The site on bacterial methylmalonyl-CoA epimerase poses a mixed chemical problem. Prolines, leucines and phenylalanines offer apolar surface, much of it on loops, but they lie among lysines and other charged residues. A binder has to cover the apolar groups while leaving the charges paired or in water.

Target sequence: MSIKLSHIAIACPQIHEVAEKLRAISLEIESKHEVPTEKVRVAMLPLQVSSGVCIELLEPQTSDSPISKFLEKKPQGGIHHLSFEVKGIEDWAKKLENAGMAILPPGIRKAARGKALFIHPKSFGGVLVELEEIEHP

Starting minibinder, 65 residues: GESEFEKFLREAGGFPDSPEELAEMEEEFKKVIARAKEILAAGATEEAIEEVQQLMLNFFLAFLF

Here is the predicted structure of the unmutated complex.
Amino acid sequence: MSIKLSHIAIACPQIHEVAEKLRAISLEIESKHEVPTEKVRVAMLPLQVSSGVCIELLEPQTSDSPISKFLEKKPQGGIHHLSFEVKGIEDWAKKLENAGMAILPPGIRKAARGKALFIHPKSFGGVLVELEEIEHP
Amino acid sequence: GESEFEKFLREAGGFPDSPEELAEMEEEFKKVIARAKEILAAGATEEAIEEVQQLMLNFFLAFLF
Repeated sequence: MSIKLSHIAIACPQIHEVAEKLRAISLEIESKHEVPTEKVRVAMLPLQVSSGVCIELLEPQTSDSPISKFLEKKPQGGIHHLSFEVKGIEDWAKKLENAGMAILPPGIRKAARGKALFIHPKSFGGVLVELEEIEHP
Repeated sequence: GESEFEKFLREAGGFPDSPEELAEMEEEFKKVIARAKEILAAGATEEAIEEVQQLMLNFFLAFLF
């Protein structure tokens, strides 16, 4: 079973403010979209030297967004999660459960690009980790 | 005994650190359950189940940090 980094998600109050500063290290927004079910607006900034790896900027779409709650504790924003692309996410979930890791309810779910799960940050030293099985066109 | 909410938290990876945060989380949990019941009232379609799953995940994500 293989795994690769998909994106690093950064929570921020406003995407445009962080994106403007990231131009200083040659990162540019490639695409923006909204994900109403997750209550976020998203910008994707691909890494120039690493094919398929992106910085993902997340800002709250609504005041009840999970990103709004994150920002209450970290008003300037910060790294929200790491996301890894996997194949066989069901097999990965079984492996993680057998290793005693806490997969956040509801477990494997339908997500924007395929199927995904989150692992509680207590399993990774305070880091929120996502596994995604991405459907490629 | 253990409330339904406390059982749910234990199975999901534990409790928040403070009684104040736990109380806030419990209040929000009640809203999440009420909303889930509304969504499912028209039928447990694939789309309704996916919406409830995302609602549950959003709830947990709001209280991780």

All structures and outcomes here are computed predictions, plausible but untested by experiment.

The binder engages mainly through helix 3 and the tail after it. Its L57 and L61 rest on target F118, while its L64 and F65 meet target L128. From binder helix 2, E21 and E24 form salt bridges with target K73 and K69. Each design is built on the baseline, the best sequence so far, which at first is the starting one.

## Design 1

The complex with the binder bearing Q53D, Q54F, A62K and L64K is likely looser than with the baseline. Originally, binder Q53 and Q54 touch target P106 and T37, and binder L64 lies against target L104, H120, P121 and L128. The variant has no reliable pose. A charge in those largely apolar surroundings of position 64 may be costly, but the four effects cannot be separated.

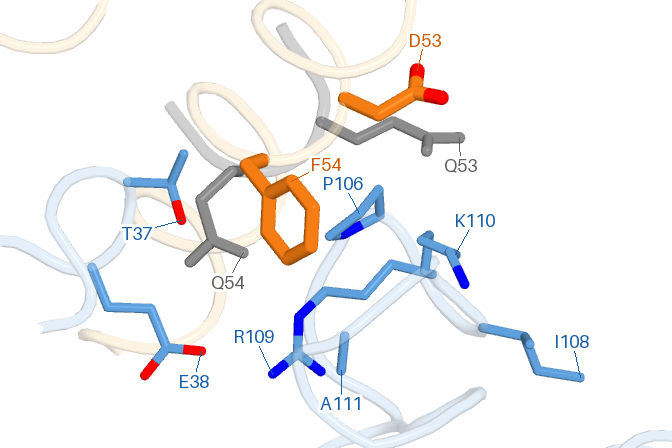
Q54F and Q53D are laid onto the baseline pose near target T37, E38, P106 and R109, with old side chains gray, new ones orange and target residues blue. The close-ups each come from a single predicted structure, whose polar contacts are dashed; some don't hold up in repeat predictions, and the text doesn't count them.

## Design 2

In silico, the affinity of the Q53A, A62P variant is on par with the baseline, which stays. Alanine still reaches target P106, and proline keeps the contacts of binder A62 with target P66 and K69. Proline usually disrupts a helix, but may be tolerated here because helix 3 is about to end.

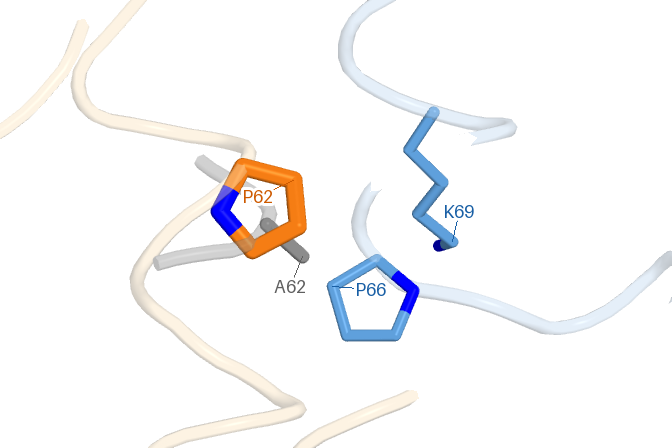
A62P is shown beside target P66 and K69.

## Design 3

All told, the Q53V variant is predicted to bind more weakly. The baseline glutamine leans on target P106, whereas the valine variant cannot be placed with confidence. Since alanine is accepted in Design 2, losing the amide is an unlikely cause. Valine's branching close to the backbone may fit this helical position poorly.

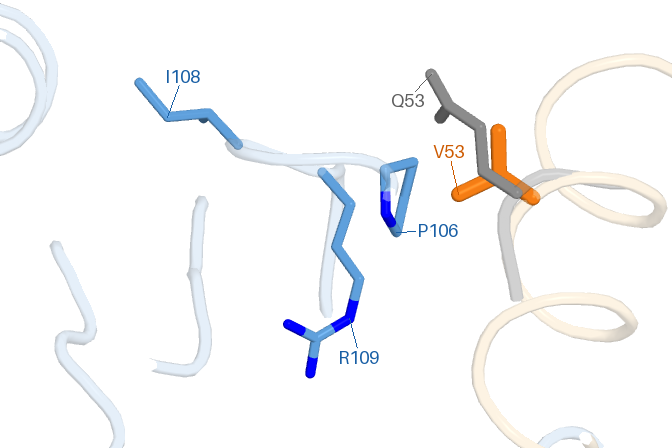
Q53V is shown with target P106, I108 and R109.

## Design 4

Together, G14Q, E21D, N58D and L64N are a predicted loss for binding. In the baseline, binder N58 hydrogen-bonds to the backbone of target T37, and binder L64 covers apolar surface. Aspartate lacks asparagine's hydrogen-bond donor, and asparagine at 64 brings a polar group to that surface. Either could hurt, as could the other two substitutions, and no dependable pose settles the matter.

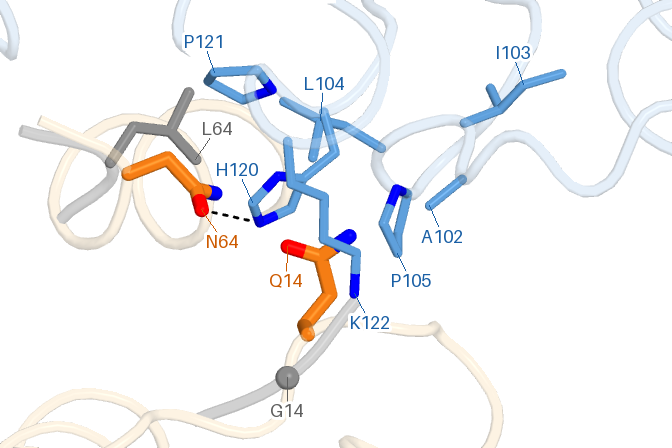
L64N and G14Q are shown with target L104, P105, H120, P121 and K122.

## Design 5

With N58L and A62I, the complex is likely far looser than with the baseline. Both original residues touch target P66, and the variant's pose is uncertain. A leucine side chain cannot hydrogen-bond to target T37, and branched isoleucine may crowd target P66 and K69. Neither substitution can be blamed alone.

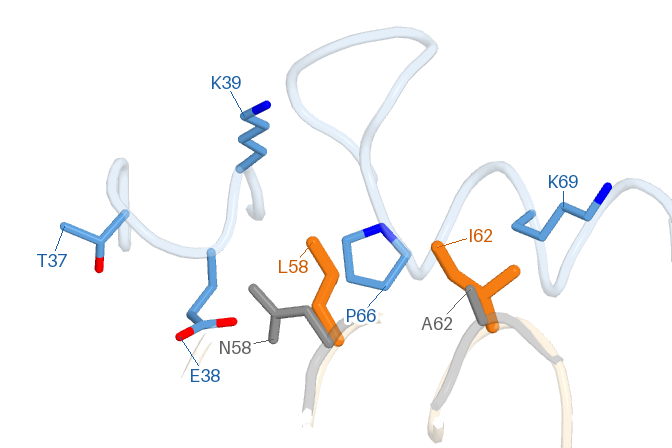
N58L and A62I are shown near target T37, P66 and K69.

## Design 6

The computed affinity of the A12R, E21D variant matches the baseline, and neither substitution is kept. Arginine only grazes target P105, where alanine was packed. Aspartate preserves the salt bridge to target K73, suggesting that a shorter acid suffices. The backbone hydrogen bond from binder G13 moves from target K122 to target H120.

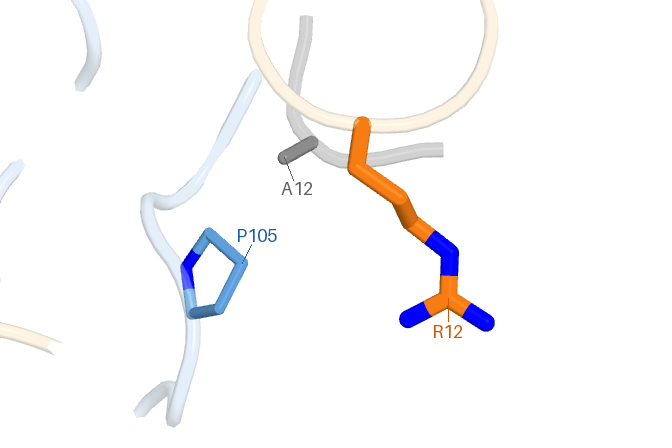
A12R is shown next to target P105.

## Design 7

On balance, the F63W variant is expected to bind no differently, so the baseline stands. The larger ring settles against target K69, which phenylalanine hardly reaches, and binder F15 meets target H120. However, binder A12 and G13 lose their contacts with target P105 and K122, so the gains and losses may cancel.

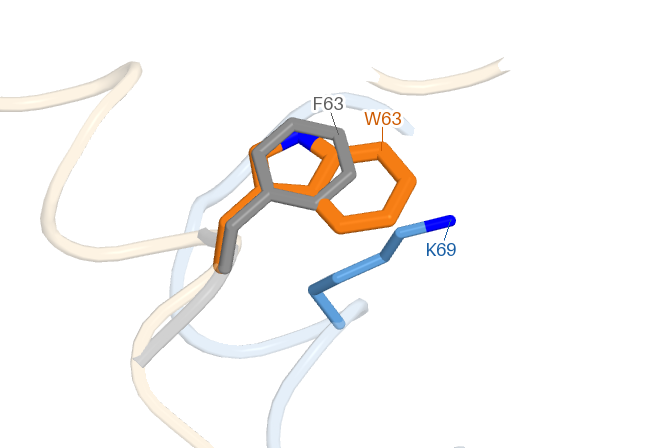
F63W is shown next to target K69.

## Design 8

A62K is binding-neutral in the model and is not carried forward. Lysine keeps the packing against target P66 and K69 and adds a hydrogen bond to the backbone of target D64, which may merely replace one to water. Position 62 evidently has room for a long, flexible side chain, and A62K alone does not explain Design 1.

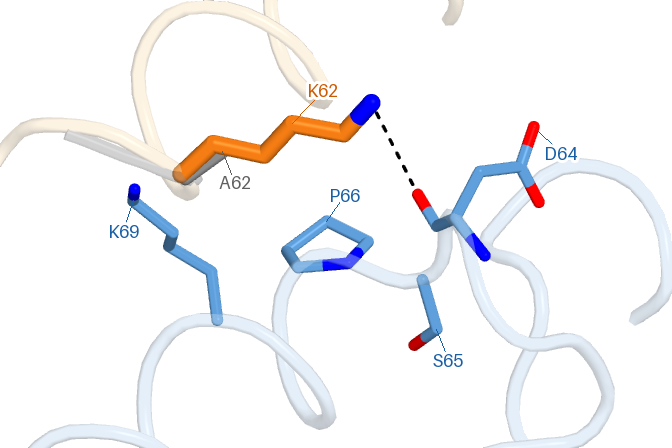
A62K is shown with target D64, S65, P66 and K69.

## Design 9

The complex with the L64P binder is likely no different from that with the baseline, which remains in place. Proline leaves the leucine's patch around target H120 and P121 and lies against target F70, K73 and K74. The salt bridges rearrange too, with binder E24 taking over target K73 and binder D17 pairing with target K122. This alternative fit may compensate for the vacated patch.

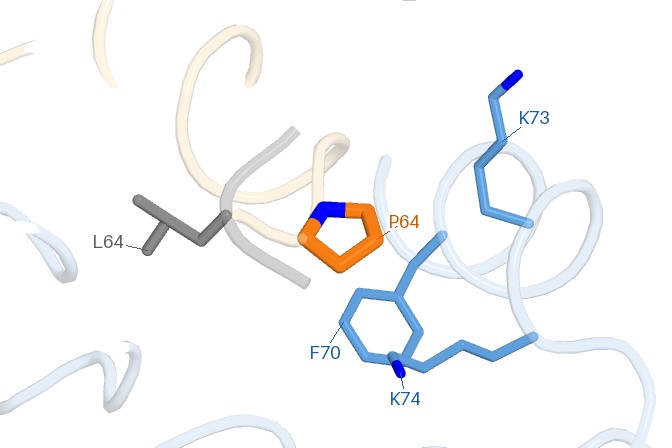
L64P is shown with target F70, K73 and K74, the old binder laid onto the new pose.

## Design 10

In silico, the affinity of the G14P, Q54M, L61H, F65Y variant declines sharply. In the baseline, binder L61 sits on target P66 and F118, and binder F65 on target F70 and L128. Histidine and tyrosine bring polar groups to both apolar contacts. That is a plausible cause, but with four substitutions and no trustworthy pose it remains an inference.

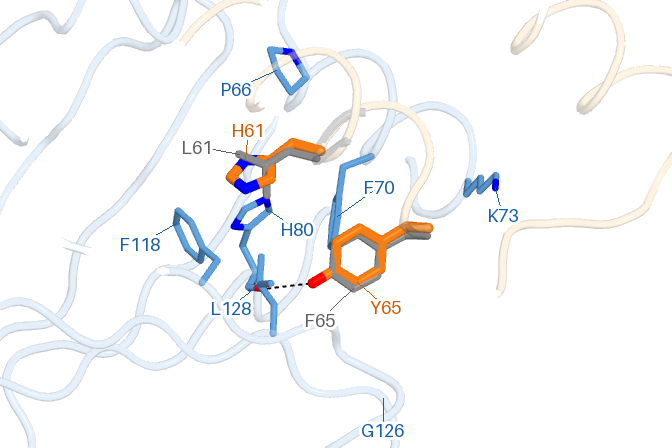
F65Y and L61H are shown among target P66, F70, H80, F118 and L128.

## Design 11

All told, the F59L, F60R variant is predicted to bind more strongly, and it becomes the baseline. Position 59 has no lasting target contact before or after. Arginine at 60 lies on target P105 as phenylalanine did, presumably using its methylene chain while its charge stays solvated. Binder F65 gains target H80, while binder A12 and L64 lose target P105 and L104, respectively. These shifts do not clearly explain the gain or assign it to either substitution.

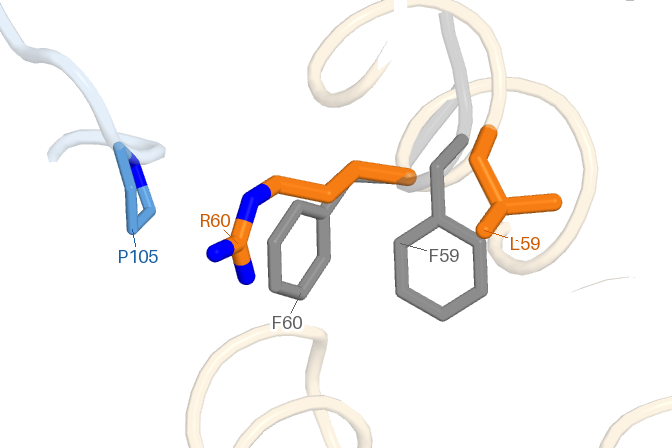
F60R and F59L are shown with target P105.

## Design 12

R35S with A62D is a large predicted loss for binding, and leaves no credible pose. Binder R35, on helix 2, has no steady hold on the target, though serine could weaken that helix. Aspartate at 62 would put a short, strongly solvated carboxylate against target P66 and near target D64. Either effect could contribute.

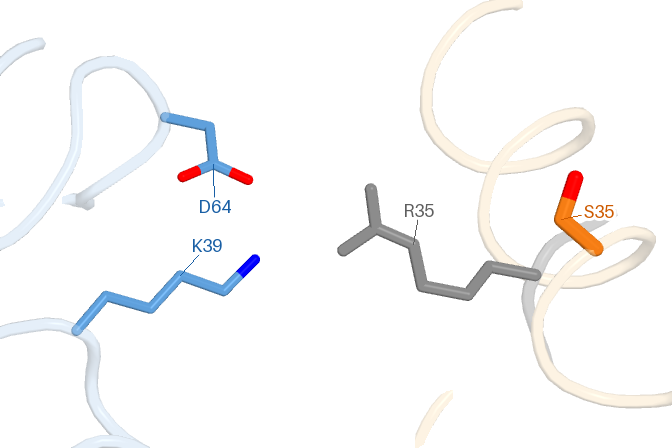
R35S is laid onto the baseline pose near target K39 and D64.

## Design 13

The complex with the binder bearing R35Y, Q54E, A62V and L64A is likely much looser than with the baseline. Alanine would cover little of the surface that binder L64 occupies on target H120, P121 and L128, and valine at 62 repeats the branching of Design 5. The pose is unresolved, so the substitutions at 35 and 54 cannot be excluded.

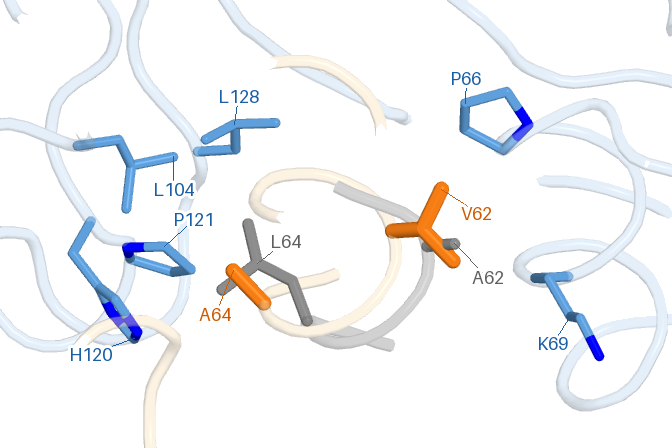
A62V and L64A are laid onto the baseline pose with target P66, K69, H120, P121 and L128.

## Design 14

The modelled affinity of the Q54G, L61A variant falls far below the baseline. Binder Q54 normally touches target T37, and binder L61 spans target P66, F118 and L128. The variant finds no convincing placement. Trimming both side chains probably removes packing, and glycine may also destabilize helix 3.

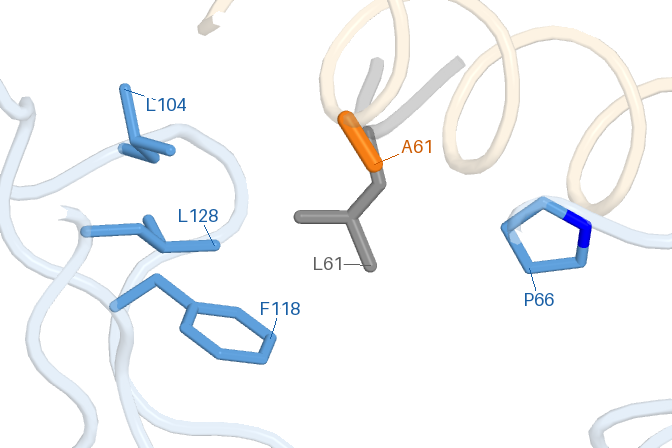
L61A is shown with target P66, L104, F118 and L128.

## Design 15

Overall, the L22V variant is expected to bind more strongly, and it is the new baseline. Neither residue at this helix 2 position makes a stable contact with the target. Elsewhere, binder F63 now rests on target K69, while binder E24 comes near the like charge of target E72. A shift in the binder's helix packing is possible, but the contacts give no clear explanation.

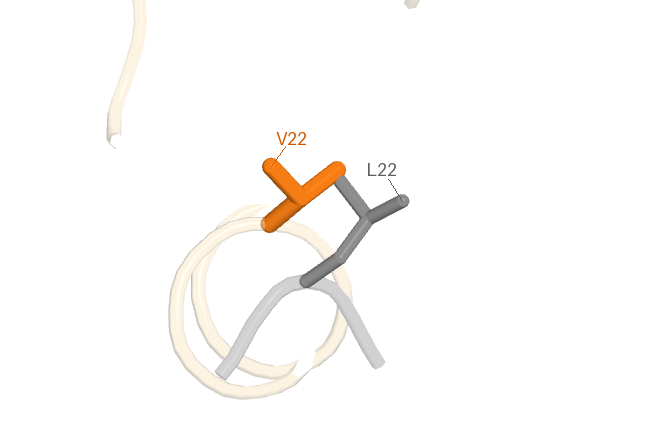
L22V is shown, with no target residue close enough to draw.

## Design 16

G14N is a computed loss for binding. Both residues only brush target H120. Binder F63 loses its contact with target K69, and binder E24 moves away from target E72. Glycine may permit a loop shape that other residues make less favorable, which would also fit Designs 4 and 10.

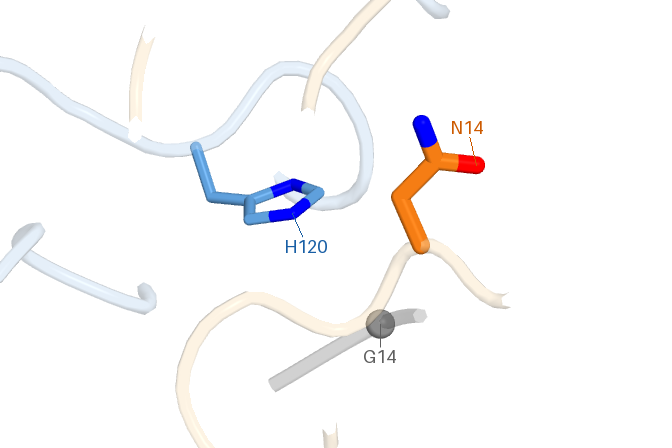
G14N is shown beside target H120.

## Design 17

With F15P, I33R, M56F and L64I, the complex is likely tighter than with the baseline, and all four are kept. Isoleucine at 64 retains target H120 and P121 and trades target L128 for L104, while binder L61 picks up target L128. Proline at 15 lightly touches target K122 and may stiffen its loop. Positions 33 and 56 have no consistent target contact in either design. Binder A12 regains target P105, and binder E50 forms a salt bridge with target K110. No single substitution can take the credit.

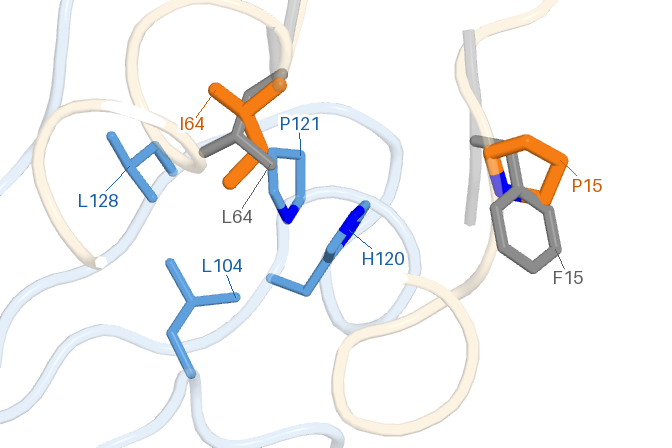
L64I and F15P are shown with target L104, H120, P121 and L128.

## The final design and what the target wants

Design 17 is the best overall, carrying F15P, L22V, I33R, M56F, F59L, F60R and L64I. It is predicted to bind far better than the starting binder, with a confidently modelled interface.

Final sequence: GESEFEKFLREAGGPPDSPEEVAEMEEEFKKVRARAKEILAAGATEEAIEEVQQLFLNLRLAFIF

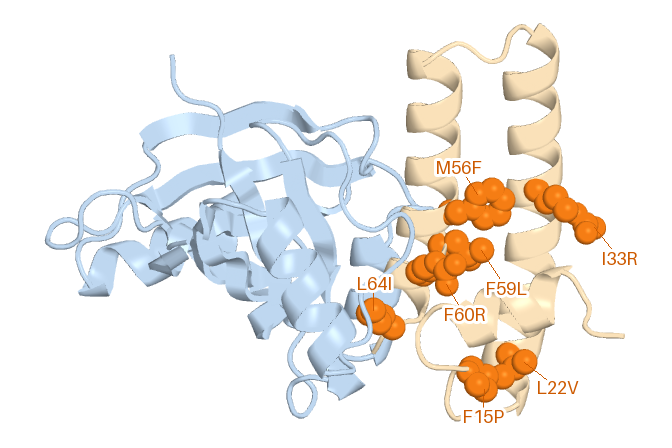
The whole final complex is shown with the target pale blue, the binder pale orange and the side chains that differ from the start as orange spheres.

The predictions favor an apolar core of binder L57, L61, I64 and F65 over target F70, L104, F118, P121 and L128. Around it, they favor keeping binder N58 for its hydrogen bond to target T37, Q54 for packing on the same residue, and glycine at 14. Acids at binder positions 21, 24 and 50 pair with target K73, K69 and K110. Binder position 53 accepts glutamine or alanine, 60 accepts arginine against target P105, and 62 accepts alanine, proline or lysine.

The predictions disfavor valine at binder position 53 and asparagine at 14. On the weaker evidence of combined substitutions, they also argue against replacing N58, making L61 small or polar, and putting alanine, asparagine or lysine at 64 or valine, isoleucine or aspartate at 62. Positions off the interface deserve attention as well, since every predicted gain includes a substitution with no steady target contact.